A phenylalanine, with its large, flat, greasy ring, sits on a helix of our target, a lysozyme inhibitor LprI family protein from Marinobacter. An 83-residue minibinder lays its second helix across this site. All structures and outcomes here are computer predictions, untested by experiment.

Target (possibly one domain of the protein): MNICTGEMLKFYEEQLSRLYLVQMNHLQTESRKTLFREAQNAWESFRDKDCLYSVGKRENSGSIWPAAQNACLAERTKSRVEQLEAYVACRENGCPY

Starting binder: SEIERRLRQAFDDFLRDLAKVVEQSRRDYERLADAARRRGLSPEELERRASELTELFAIRVMRAQRDLQVEIGKIIRDALAQQ

Computed backbone of the complex, before any changes:
Amino acid sequence: MNICTGEMLKFYEEQLSRLYLVQMNHLQTESRKTLFREAQNAWESFRDKDCLYSVGKRENSGSIWPAAQNACLAERTKSRVEQLEAYVACRENGCPY
Amino acid sequence: SEIERRLRQAFDDFLRDLAKVVEQSRRDYERLADAARRRGLSPEELERRASELTELFAIRVMRAQRDLQVEIGKIIRDALAQQ
Repeated sequence: MNICTGEMLKFYEEQLSRLYLVQMNHLQTESRKTLFREAQNAWESFRDKDCLYSVGKRENSGSIWPAAQNACLAERTKSRVEQLEAYVACRENGCPY
Repeated sequence: SEIERRLRQAFDDFLRDLAKVVEQSRRDYERLADAARRRGLSPEELERRASELTELFAIRVMRAQRDLQVEIGKIIRDALAQQ
């Protein structure tokens, strides 16, 4: 029995949301908040489209599609979580804030 | 047994991952302490930055724990499939 890939995706999305709020609350200006929000939105759109392209559409993949799609999304989200961890850890000169 | 070996390995990997997380957190707090000394951070700013590091530590610990749970699930699932 497979570990549910939807549960893995949800787990990483929750971690991402927590880190997003930490970084957003830290940013001092609306300009920086807008840049970060736009970057996050663009990343999410890229993730969704890239996983759709790389895994294929539901009608072409049969019964394994939900697990394969969610696994792709989870891996991409895990990578993004690690990037946001680096943002939150960076509070010195030269950091992206 | 093979199950025992795999479980032992899974917990050893967890301990290794957790040790890395703890070391990262220690270094993060050391950097905060150094910044507070050099810049004279207000109590409010110090508390806010410490809260950020606590959240970062919690997130990393939760991920290490989740990775262990996933691996244990695989080991149990594989053992039941051999029945």

That ring is the target's F11. Each design below is made from and compared with the template, the best binder so far. Mutations are always in the binder, on its second helix unless noted.

## Design 1: E52A, E55A

Q: Evaluate E52A with E55A: better binder, worse binder, or equivalent?

A: A far worse binder, by prediction. The binder's E52 and E55 form salt bridges with the target's R91 and R18, respectively, and both rest against its V22. Alanine has no charge and little reach, so the bridges vanish and V22 is only grazed. That probably explains the drop, though we cannot divide the blame.

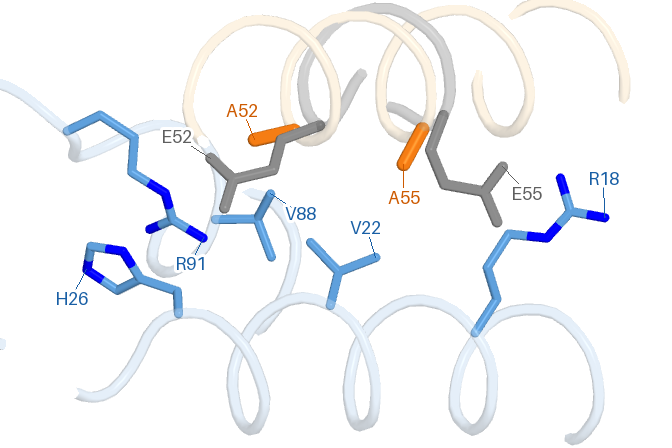
E52A and E55A near the target's R18, V22 and R91, with old side chains gray, new ones orange and target residues blue. Here and below, any dashes link polar atoms that lie close in one sampled model; only those that persist from model to model count as bonds in the text.

## Design 2: E52K, I59T

Q: I'm worried E52K with I59T might wreck binding. Should I be?

A: Yes, binding is predicted to worsen sharply, and no reliable pose emerges. Lysine would bring positive charge toward the target's R91. Threonine is smaller and more polar than the isoleucine that nestles against the target's Q15, R18 and L19. Either could hurt.

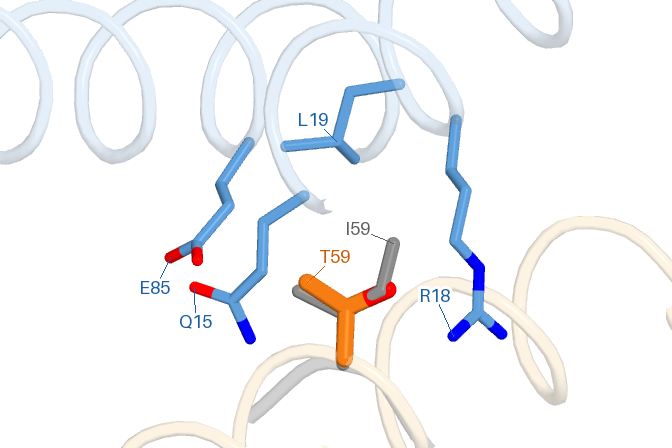
I59T laid onto the template's pose, near the target's Q15, R18 and L19.

## Design 3: I72V

Q: Is I72V an upgrade?

A: No, more of a predicted sidegrade. Neither isoleucine nor valine keeps contact with the target, so trimming one carbon here seems to matter little. The template stays.

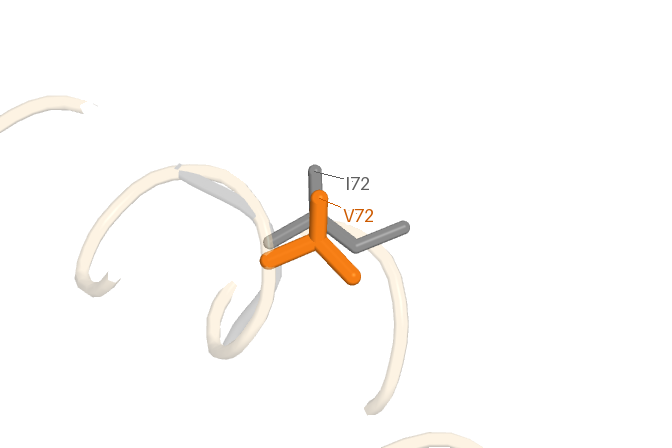
I72V, with no target residue close enough to draw.

## Design 4: I59L, M62E

Q: Could you tell me how binding shifts, if at all, with I59L and M62E?

A: Predicted binding shifts upward. Leucine keeps isoleucine's packing against the target's Q15, R18 and L19, and the backbone hydrogen bond to Q15. Glutamate leans on the target's F11 as methionine does, but adds a salt bridge to R18. That bridge is a plausible source of the gain, although neither mutation is tested alone. Both enter the template.

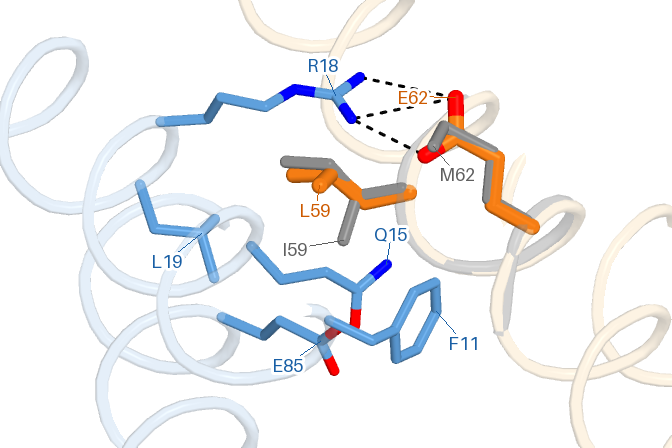
I59L and M62E beside the target's F11, Q15, R18 and L19.

## Design 5: R31Q, R48E, R63E

Q: Give me a call on R31Q, R48E and R63E: keep, cut, or indifferent?

A: Cut; predicted binding falls steeply, with no dependable pose. The binder's R31, on the first helix, only brushes the target's E92, and R48 has no lasting contact. Its R63, however, lies against the target's F11 and Y12, hydrogen-bonds to Q15 and pairs with E85. Reversing that charge is the main suspect among the three.

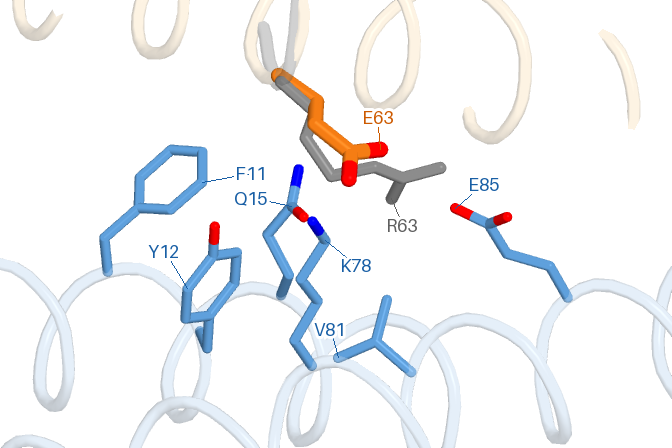
R63E laid onto the template's pose, near the target's F11, Y12, Q15 and E85.

## Design 6: E52F, E55L

Q: Is the E52F, E55L variant a weaker or stronger partner for the target?

A: Much weaker, the prediction suggests, and its placement is uncertain. Greasy side chains might seem suited to the target's V22, but neither can replace the salt bridges to its R91 and R18. Bulk appears to be no substitute for charge here.

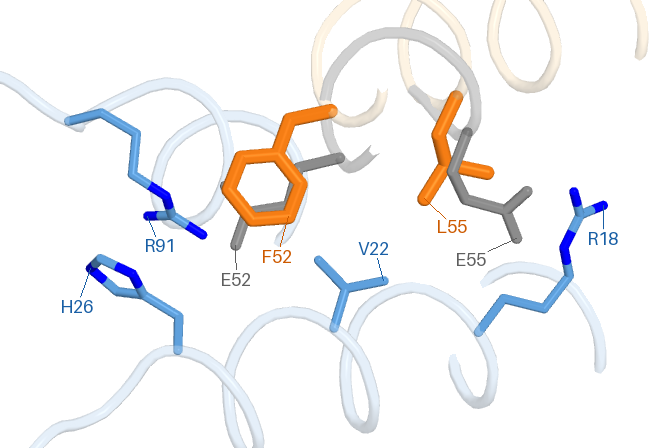
E52F and E55L near the target's R18, V22, H26 and R91.

## Design 7: E55R, E62F

Q: Evaluate E55R with E62F: better, worse, or equivalent?

A: Far worse in the prediction, with no convincing pose. Both template glutamates pair with the target's R18. Phenylalanine removes one negative charge and arginine reverses the other, probably leaving R18 facing repulsion.

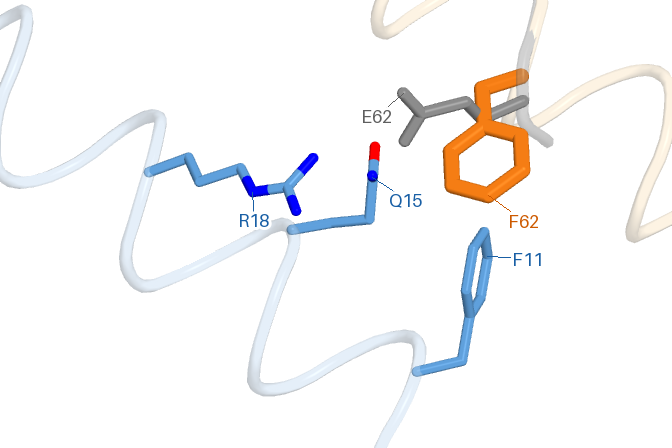
E62F near the target's F11, Q15 and R18.

## Design 8: R77Q

Q: I'm worried R77Q might wreck binding. Should I be?

A: No, it seems to leave predicted binding alone. Arginine hydrogen-bonds to the target's N2, while glutamine rests against its M1. One contact at the edge replaces another, and the template is unchanged.

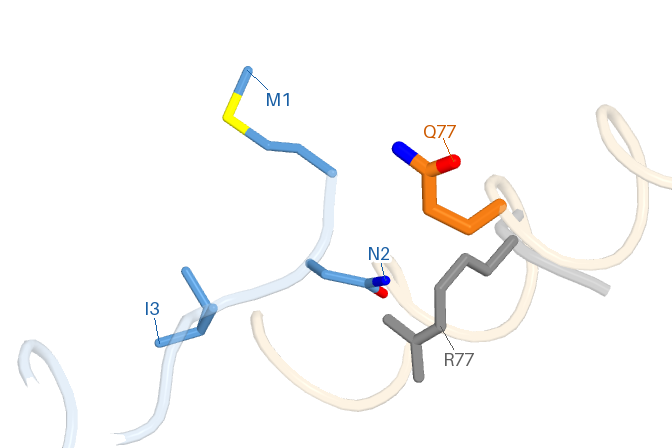
R77Q beside the target's M1, N2 and I3.

## Design 9: V70W

Q: Is V70W an upgrade?

A: No, it is modelled as a sidegrade. Valine touches the target's I3, whereas tryptophan spreads over its M8, F11 and Y12. A large ring suits that greasy patch chemically, and the contacts do not explain why it brings no gain. The template keeps valine.

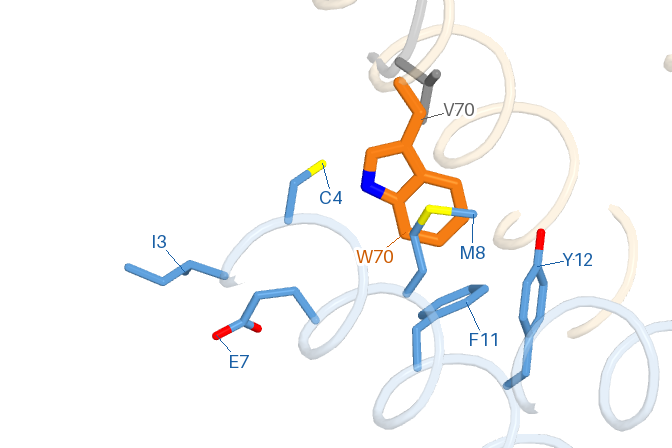
V70W near the target's I3, M8, F11 and Y12.

## Design 10: E55S, R66T

Q: How does binding shift, if at all, with E55S and R66T?

A: Computed binding shifts downward. Serine loses glutamate's salt bridge to the target's R18. Threonine retains arginine's contact with the target's F11 and adds M8. Hydrogen bonds also appear elsewhere, to its Q15 and Y12, but apparently cannot compensate. The lost bridge is the likelier cause.

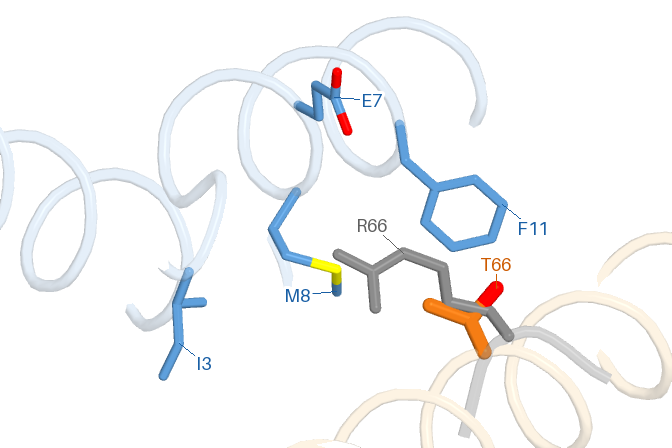
R66T near the target's E7, M8 and F11.

## Design 11: R77Y

Q: Your call on R77Y: keep, cut, or indifferent?

A: Indifferent; predicted binding is flat. Tyrosine gives up the hydrogen bond to the target's N2 and finds no steady partner. As with glutamine, that bond looks dispensable. The template stays.

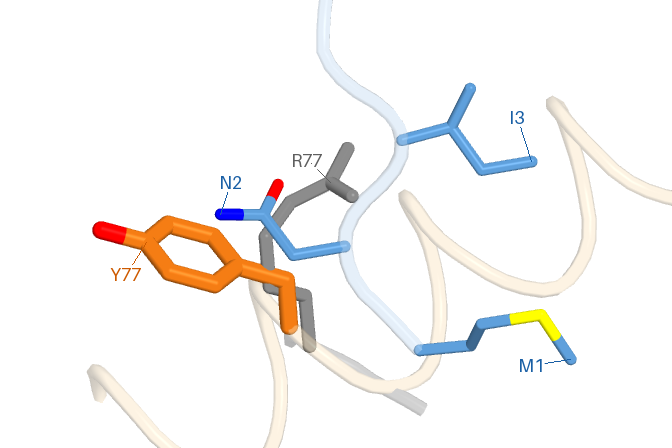
R77Y near the target's M1, N2 and I3.

## Design 12: R49L, E55N, R77L

Q: Is the R49L, E55N, R77L variant a weaker or stronger partner?

A: Much weaker, it appears from the prediction. L49 removes a like charge beside the target's R91, but also most of the packing there. L77 drops the bond to the target's N2 and only skims M1. N55 loses the bridge to the target's R18, and the binder's L59 slips off R18 too. Disruption around R18 fits the earlier designs, though no mutation is isolated.

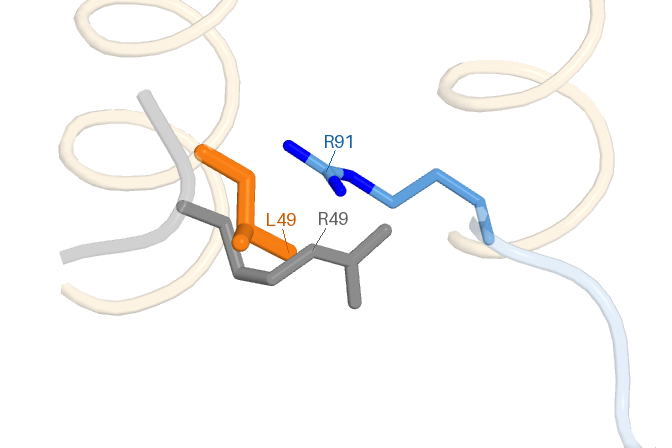
R49L beside the target's R91.

## Design 13: E52Q, D67W, R77H

Q: Evaluate E52Q, D67W and R77H: better, worse, or equivalent?

A: A worse predicted binder. Glutamine keeps glutamate's contact with the target's V22, but its link to R91 is now a neutral hydrogen bond, which hints that the charge matters. Tryptophan loses aspartate's faint touch on the target's Y12, and histidine loses the bond to its N2, so they may contribute.

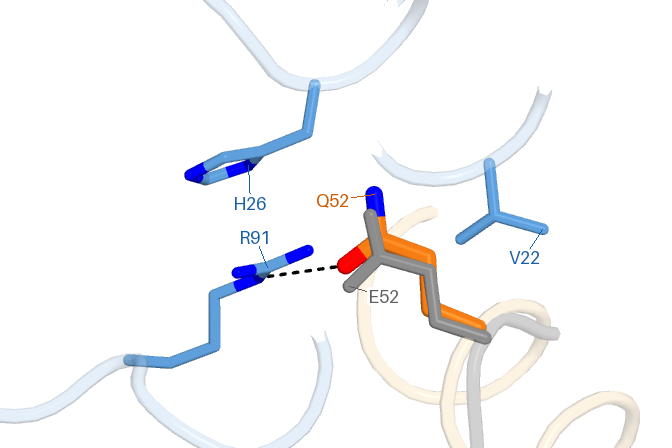
E52Q near the target's V22, H26 and R91.

## Design 14: D67E

Q: I'm worried D67E might wreck binding. Should I be?

A: No, it is expected to enhance it. Aspartate hardly reaches the target's Y12. Glutamate, one carbon longer, hydrogen-bonds to Y12 and forms a salt bridge with the target's K78. The binder's R63 also settles against the target's Q15. The same charge with more reach seems to fit better, and D67E joins the template.

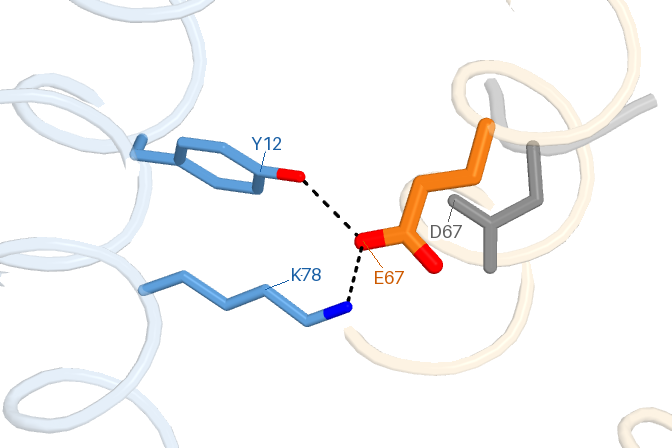
D67E beside the target's Y12 and K78.

## Design 15: G73I

Q: Is G73I an upgrade?

A: No, a predicted downgrade. Glycine grazes the target's M1 and N2, while isoleucine makes no lasting contact. The binder's R63 loses its packing against the target's Q15, and its R66 gains a bridge to the target's E7. These changes do not clearly explain the decline.

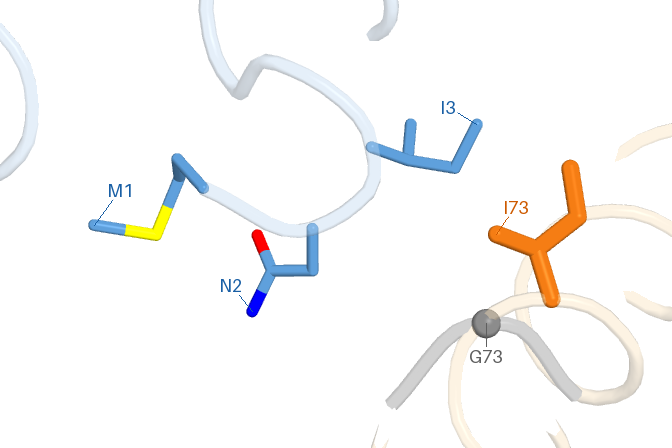
G73I near the target's M1, N2 and I3.

## Design 16: R49A, E52D, L59K

Q: How does binding shift, if at all, with R49A, E52D and L59K?

A: Predicted binding shifts far downward, leaving no trustworthy pose. Alanine removes the side chain resting on the target's R91, and aspartate shortens the acid that reaches it. Lysine puts a positive charge where leucine meets the target's R18 and L19. Any of these could be responsible.

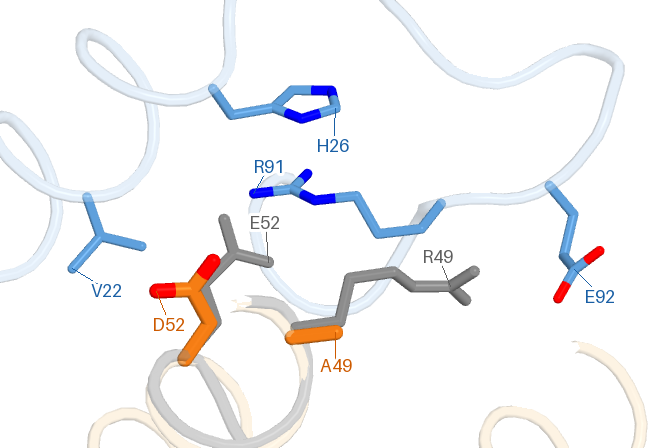
R49A and E52D laid onto the template's pose, near the target's V22, H26, R91 and E92.

## Design 17: A35D, V70W, R77Q

Q: Your call on A35D, V70W and R77Q: keep, cut, or indifferent?

A: Keep; predicted binding improves. On the first helix, aspartate comes just within reach of the target's R91, where alanine has no contact, and the binder's R31 gains a bridge to the target's E92. Tryptophan trades the target's I3 for F11 and Y12 while retaining M8. Glutamine gives up the bond to its N2 and brushes M1. V70W and R77Q are each neutral on an earlier template, so the gain may come from A35D or from the combination. All three are carried forward.

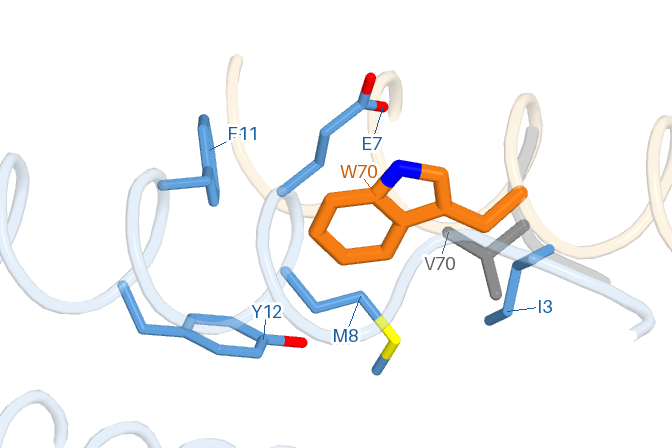
V70W beside the target's M8, F11 and Y12.

## What the target wants

The best design is the last, carrying A35D, I59L, M62E, D67E, V70W and R77Q. It is predicted to bind far better than the start, with a confidently modelled interface.

Final binder: SEIERRLRQAFDDFLRDLAKVVEQSRRDYERLADDARRRGLSPEELERRASELTELFALRVERAQRELQWEIGKIIQDALAQQ

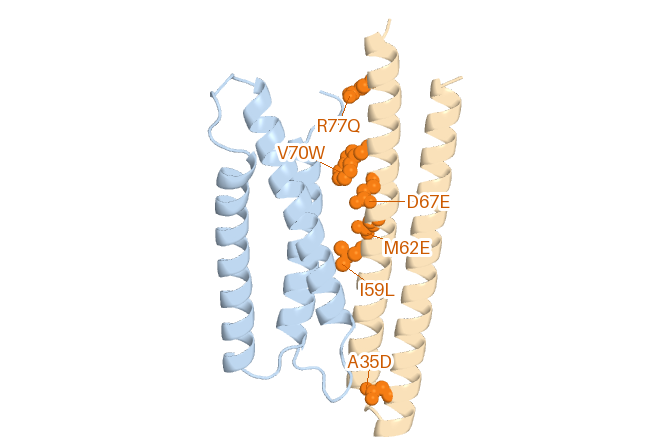
The final complex, with the target pale blue, the binder pale orange and side chains that differ from the start as orange spheres.

The predictions favor glutamates facing the target's positive charges: binder position 52 for R91, 55 and 62 for R18, and 67 for K78 and Y12. The clearest single lesson is at 67, where glutamate outperforms aspartate. They also favor keeping the binder's R63, which, along with R60, pairs with the target's E85.

Among these charges, the favored design has greasy side chains: L56 against the target's E85, V88 and A89, and L59 against its Q15, R18 and L19. W70 fits over the target's M8, F11 and Y12, though it brings no gain alone. The binder's R49 and R66 rest on the target's R91 and F11, respectively, while R31 and R39 reach its loop residues E92 and N93. Binder positions 72 and 77 tolerate the single mutations tried.

The predictions argue against isoleucine at 73, polar side chains at 59, charge reversal at 63 and, most consistently, replacing E52 or E55. Apart from G73I, these warnings come from combined mutations, so each position's share remains an inference.